Shaping a minibinder for a heavy-metal-associated domain

The surface this binder covers is a stretch of helix, bordered by loops and a little strand, rich in alanine, leucine and proline. It belongs to a heavy-metal-associated domain-containing protein from Burkholderiales. Every structure and outcome here is a model's prediction, and none comes from an experiment.

The target sequence: MPEHTLLIPDLNCDHCVRSVTAALRALDPQAQVQVKLSQRLVQVITEATPAAVALALTAEGYPPQVEKD

The starting minibinder, 93 residues long: NNEEEEEEEEEEENGGKARRLRRLLRRNFPDASDREIRVIARFLYRRVMRLRRRGFSNREIRRRLRRIFRSQSRYLSEEDIRILLRIVRRVFQ

Structure prediction before any mutation:
């Protein structure tokens, strides 16, 4: 039910889109994933926690950007 | 042996450390799903082992993990980070 929007600076190709989608589906098979490649944004509706989403993407090489670490 | 491929990590039973990671993660994050636990444990295991192969000490590895976790501070609290690092310390000494 909750929606998360993540900026992923390393998202730069269609293959990346498939990898990100697969990682989120491995985390939650019922996740609804929309990738906006031109904006480097991922929108996901999932019951997974924001922490799990962020770590799953980071594990695949696509860490979400947090403004000013 | 020489530099081995990371294929050994595909089977959970070959690395008791991955199982210990999952057990400790579930104890400390009881609301996390089994899939979330498996993803996080795999991330920690693979990252620690990769850094070990590059010759980093356990203390250096934990320092690098802390930086990675803090880069996700929108999603991970300082308490979450402390818990994650404590788990890594216990599993990998």
């Amino acid at each position: 039910m909750p929606e998360h929007t993540l900026l992923i600076p390393d998202l730069n190709c269609d293959h990346c889109v498939r990898s990100v989608t697969a990682a989120l589906r491995a985390l939650d098979p019922q996740a609804q994933v929309q990738v906006k490649l031109s904006q480097r944004l991922v929108q996901v509706i999932t019951e997974a926690t924001p922490a799990a989403v962020a770590l799953a993407l980071t594990a695949e090489g696509y860490p979400p950007q947090v403004e000013k670490d | 042996n020489n530099e081995e491929e990371e294929e050994e990590e595909e089977e959970e039973e070959n690395g008791g450390k991955a199982r210990r990671l999952r057990r400790l993660l579930r104890r400390n994050f009881p609301d996390a799903s089994d899939r979330e636990i498996r993803v996080i444990a795999r991330f920690l295991y693979r990252r620690v082992m990769r850094l070990r192969r590059r010759g980093f000490s356990n203390r250096e590895i934990r320092r690098r993990l802390r930086r990675i976790f803090r880069s996700q501070s929108r999603y991970l609290s300082e308490e979450d980070i402390r818990i994650l690092l404590r788990i890594v310390r216990r599993v990998f000494q």

The starting design has no reliably modelled position on the target. Each mutant is built from, and compared with, the working design, meaning the best so far. Replacements are always in the binder, and the target's residues are marked as such.

Problem. E5L lies in helix 1 and Q72L in helix 3, and neither old residue has contacts that can be assigned. Does this mutant retain less predicted affinity than the starting design?

Solution. No, it holds more, and becomes the working design. L72 rests against target A54 and P64, while L5 makes no lasting contact. Leucine plausibly suits that nonpolar patch better than glutamine, though either replacement could contribute.

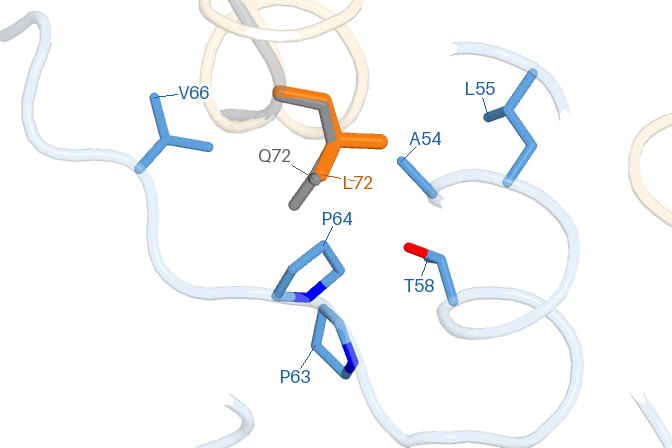
Q72L near target A54 and P64, with the old side chain gray, the new one orange and target residues blue. These views use one predicted model apiece and draw its polar contacts as dashes; the text counts only contacts that most of the models share.

Problem. Loop residue Y75 lies against target L6, P50, A54 and P64, while L84 in helix 4 has no regular partner. True or false: Y75F with L84F strengthens predicted binding.

Solution. True, predicted binding improves, and both are kept. F75 holds the same partners and adds target Q65. F84 reaches target L55, which the binder's F69 leaves. Dropping a hydroxyl in nonpolar surroundings may help, as may the longer reach at 84.

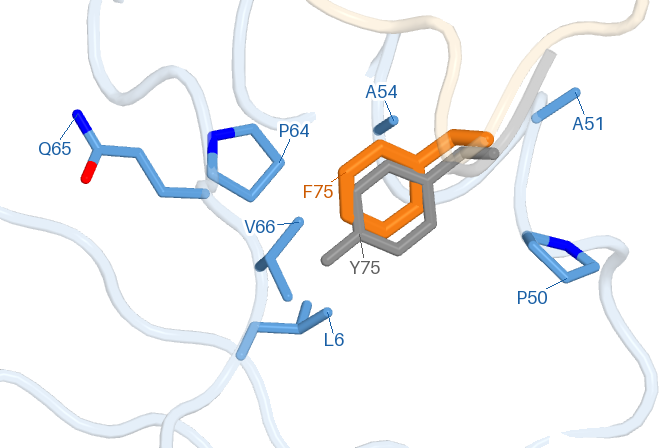
Y75F among target L6, P50, A54, P64 and Q65.

Problem. In helix 2, R35 hydrogen-bonds to the backbone of target A26 and touches L27 and P29. E36 touches target L27, A48 and A52 and hydrogen-bonds to T49, including its backbone. Is R35Y with E36A enhancing, neutral or detrimental for predicted affinity?

Solution. Strongly detrimental. The model can no longer place the binder with confidence. Alanine cannot reproduce glutamate's hydrogen bonds, a likely cost, but the tyrosine may share the blame.

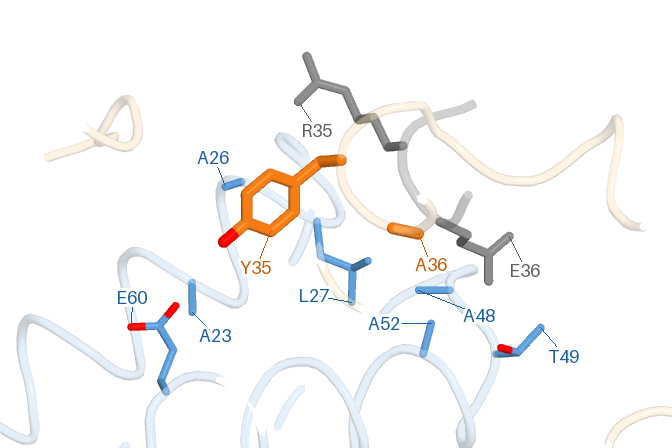
E36A and R35Y near target A26, L27, T49 and A52.

Problem. I40, in helix 2, touches target L55. Say what I40F does to the modelled interaction.

Solution. It tightens the modelled interaction greatly, and F40 joins the working design. The ring covers target A51 and A52 as well as L55, and the binder's V39 now meets L55 too. The small alanines probably leave room for a broad ring to lie close to the target helix.

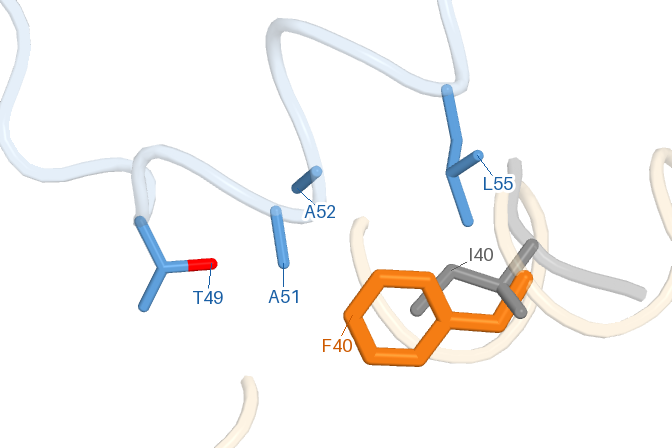
I40F beside target A51, A52 and L55.

Problem. F40 covers target A51, A52 and L55, and F43, a turn along helix 2, covers target L55, T58 and A59. Does the F40I, F43V mutant retain less predicted affinity than the working design?

Solution. Yes, the prediction is for far less, with no dependable binding position. Two rings give way to smaller, branched side chains, which presumably cover too little of the target helix.

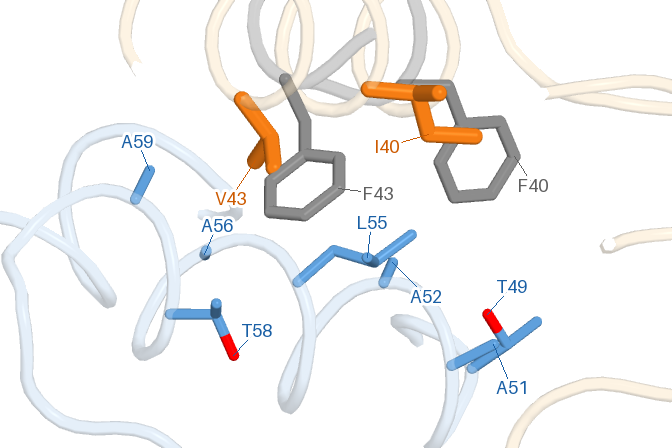
F43V and F40I along target A51, A52, L55, T58 and A59.

Problem. F40 sits on target A51, A52 and L55, whereas the binder's L51, also in helix 2, has no lasting target contact. True or false: F40I with L51D strengthens predicted binding.

Solution. False; predicted binding gets weaker. I40 reaches only target L55, and D51 finds no partner. Also gone are V39's contact with target L55, R42's salt bridge to target E60 and F75's backbone hydrogen bond to target A51. Losing the ring probably explains much of this, given what adding it achieved.

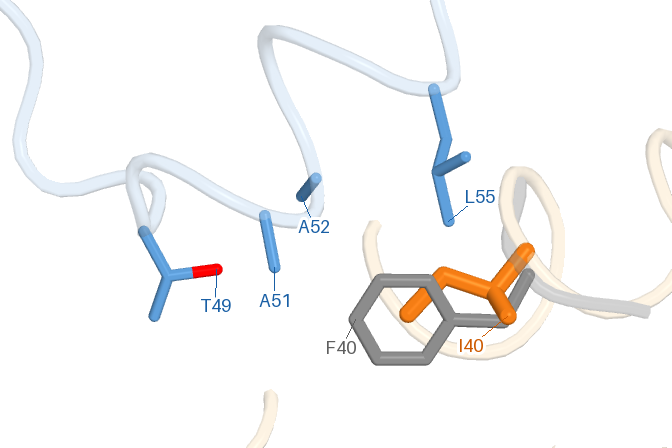
F40I beside target A51, A52 and L55.

Problem. E36 hydrogen-bonds to target T49 and touches A48 and A52, while F84 leans on target L55. Classify the predicted effect of E36L with F84N: enhancing, neutral or detrimental?

Solution. Severely detrimental, and the binder's placement becomes uncertain. Leucine cannot hydrogen-bond through its side chain, and asparagine is a polar partner for a target leucine. Either mismatch could be responsible.

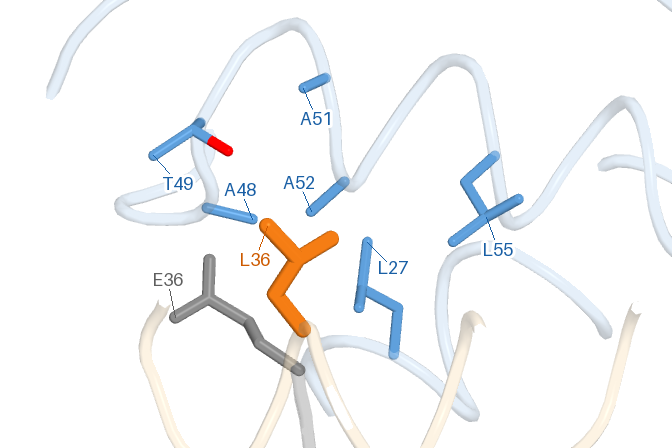
E36L near target A48, T49 and A52.

Problem. R42 in helix 2 forms a salt bridge with target E60, and F69 in helix 3 only grazes target L55. Say what R42K with F69Y does to the modelled interaction.

Solution. It loosens it sharply, leaving no trustworthy model of the complex. Lysine keeps the charge and tyrosine keeps the ring, so the old contacts do not readily explain so large a loss.

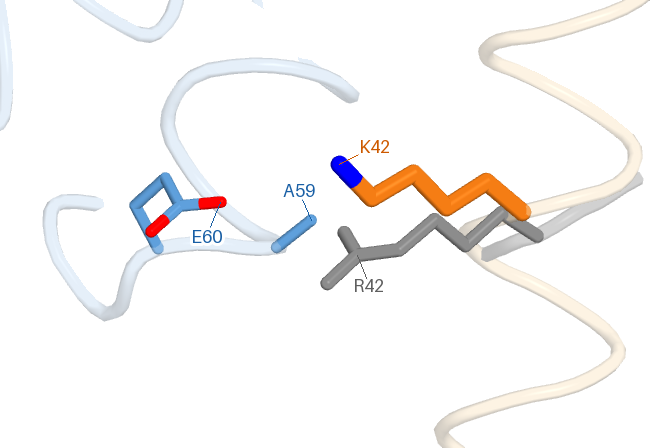
R42K near target A59 and E60.

Problem. F40 spans target A51, A52 and L55. Does the F40V mutant retain less predicted affinity than the working design?

Solution. Yes, it retains much less in the model. V40 touches only target L55, and the binder's V39 loses its hold there. This lone replacement suggests that being nonpolar is not enough at 40: the side chain must also reach the alanines.

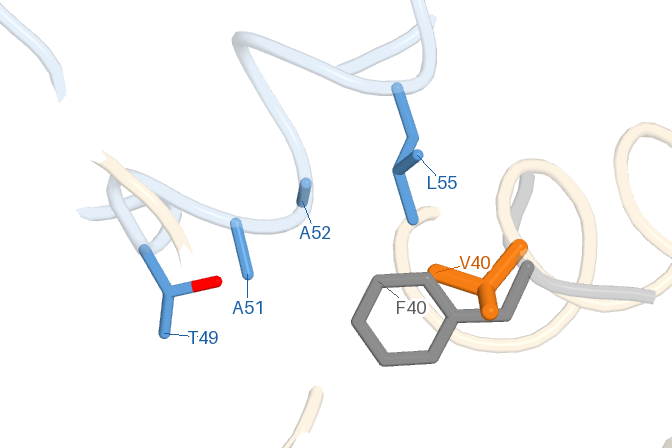
F40V beside target A51, A52 and L55.

Problem. In helix 3, S71 just brushes target V66, and L72 currently rests on target P64. True or false: S71M with L72V strengthens predicted binding.

Solution. False; predicted binding weakens. M71 meets target P63, and V72 meets P63 and P64, but R42's salt bridge to target E60 disappears. The contacts give no clear cause, and the added packing evidently does not guarantee a gain.

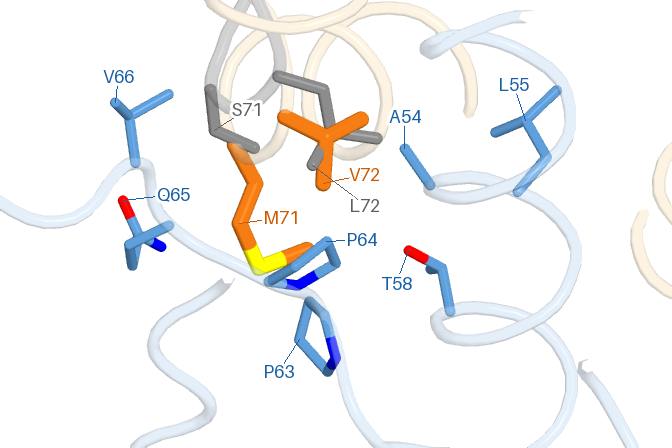
L72V and S71M near target P63, P64 and V66.

Problem. E36 hydrogen-bonds to target T49 beside A48 and A52, and F43 lies over target L55, T58 and A59. Is E36R with F43H enhancing, neutral or detrimental for predicted affinity?

Solution. Heavily detrimental, with no convincing placement of the binder. Arginine offers hydrogen-bond donors where glutamate offered acceptors, and histidine brings polarity to a largely nonpolar patch. Both are plausible causes.

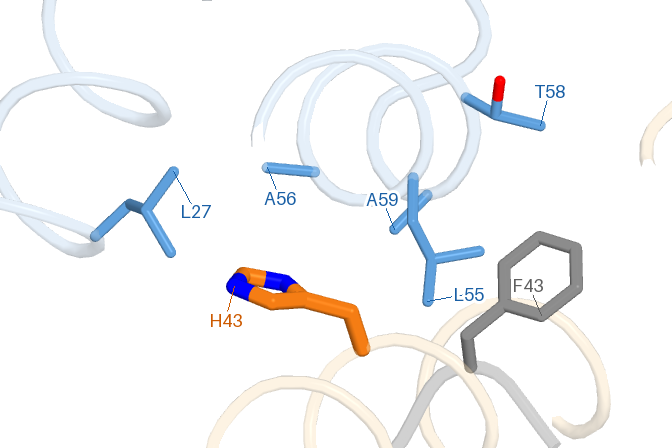
F43H near target L55, T58 and A59.

Problem. E8 in helix 1 has no regular target contact, and loop residue R74 forms a salt bridge with target E67. Say what E8R with R74E does to the modelled interaction.

Solution. It tightens the modelled interaction, and both replacements are carried forward. E74 lies against target V66 and hydrogen-bonds to its backbone, while R8 remains without a partner. The gain comes despite losing the bridge to target E67, R42's bridge to target E60 and F75's backbone bond to target A51. The new backbone bond may outweigh these, though an indirect effect of R8 is possible.

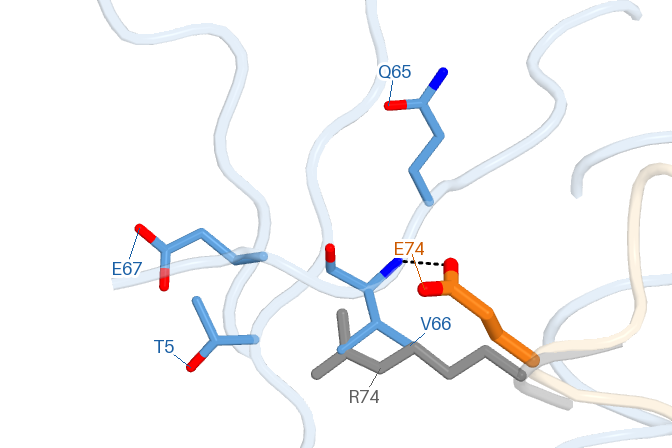
R74E near target V66 and E67.

Problem. R35 bonds to the backbone of target A26 and touches L27 and P29, while F40 covers target A51, A52 and L55. Does the R35Y, F40Y mutant retain less predicted affinity than the working design?

Solution. Yes, it is predicted to retain less. Y35 keeps the packing but loses the hydrogen bond. Y40 keeps its packing too and gains a bond to target T49. That bond may not repay the one lost, or the cost of burying a hydroxyl. Since a complex still forms in the model with Y35, E36A looks the likelier cause of the earlier collapse.

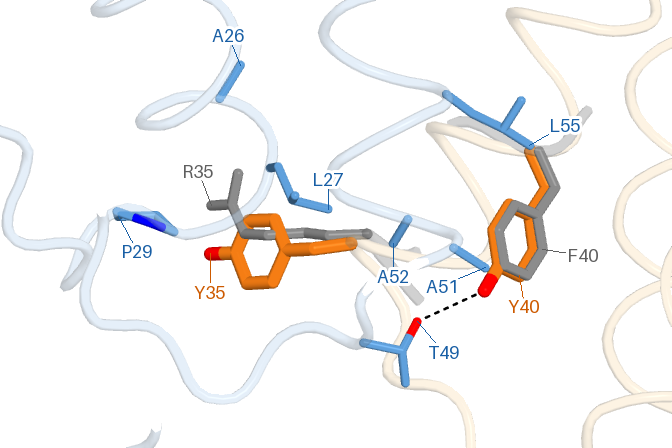
F40Y and R35Y near target A26, L27, P29, T49 and L55.

Problem. F43 covers target L55, T58 and A59, and E74 touches target V66 and bonds to its backbone. True or false: F43I with E74W strengthens predicted binding.

Solution. False; predicted binding is far weaker, and no reliable arrangement emerges. Isoleucine lacks the ring's breadth, and bulky tryptophan lacks the carboxylate, so either could upset the fit.

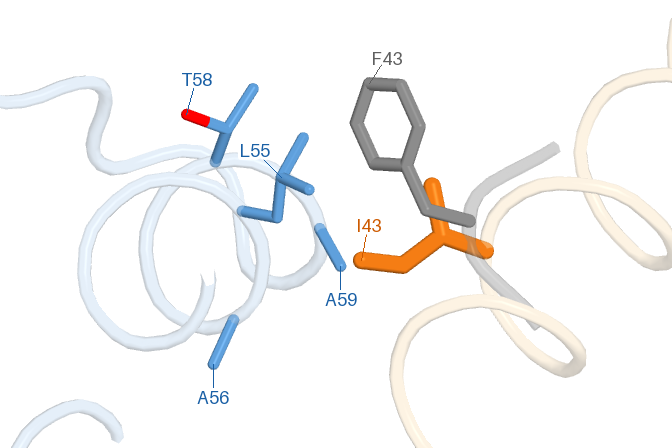
F43I near target L55, T58 and A59.

Problem. Neither M49 in helix 2 nor Q93 at the binder's C-terminus is in regular contact with the target. Classify the predicted effect of M49R with Q93D: enhancing, neutral or detrimental?

Solution. Neutral, so the working design stays as it is. Neither new residue engages the target, which probably explains why the added charges matter so little.

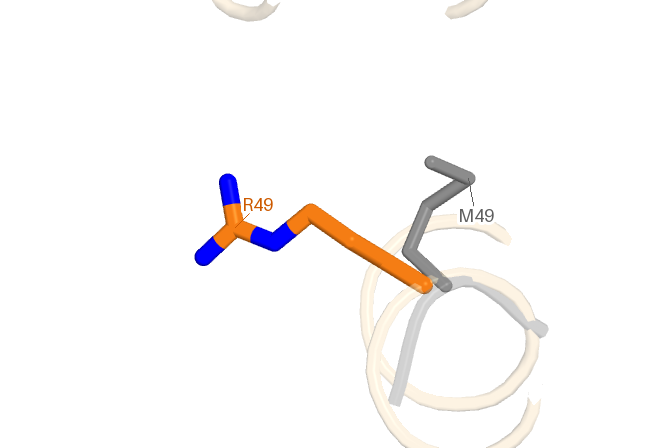
M49R, with no target residue close enough to be drawn.

Problem. R35 touches target L27 and P29 and bonds to the backbone of A26, while L72 now rests on target T58. Say what R35A with L72Q does to the modelled interaction.

Solution. It loosens the modelled interaction. A35 keeps only target L27, and Q72 trades its packing for a hydrogen bond to the backbone of target P64. Arginine's reach and leucine's nonpolar surface may both be missed.

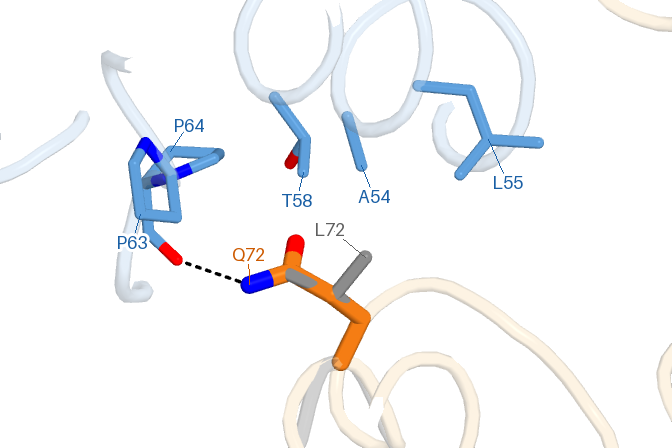
L72Q near target T58 and P64.

The best design overall carries E5L, E8R, I40F, Q72L, R74E, Y75F and L84F. It has a confidently modelled interface and is predicted to bind far better than the start.

Its sequence: NNEELEEREEEEENGGKARRLRRLLRRNFPDASDREIRVFARFLYRRVMRLRRRGFSNREIRRRLRRIFRSLSEFLSEEDIRIFLRIVRRVFQ

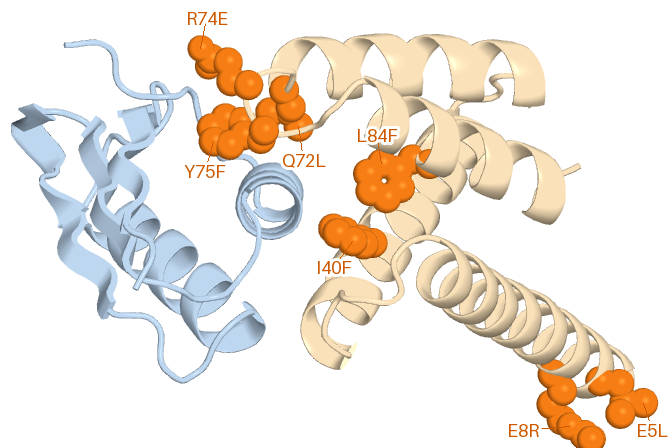
The final complex, target pale blue and binder pale orange, with side chains that differ from the start as orange spheres.

The predictions favor broad nonpolar cover for the target helix around L55, supplied by the binder's V39, F40, F43 and F84. The clearest case is phenylalanine at 40, which beats isoleucine and valine in single replacements. Beside this core, they favor F75 in the patch around target L6, P50 and P64, with L72 on target T58 and L76 on target A51.

At the edges, they favor side chains that hydrogen-bond to the target's backbone: R35 to target A26, E36 to target T49 and E74 to target V66. The salt bridges to target E60 and E67 appear dispensable.

They argue against smaller or more polar residues at 40 and 43, and against giving up R35 or E36. Apart from position 40, these preferences rest on paired replacements or on modelled contacts alone, and are less certain.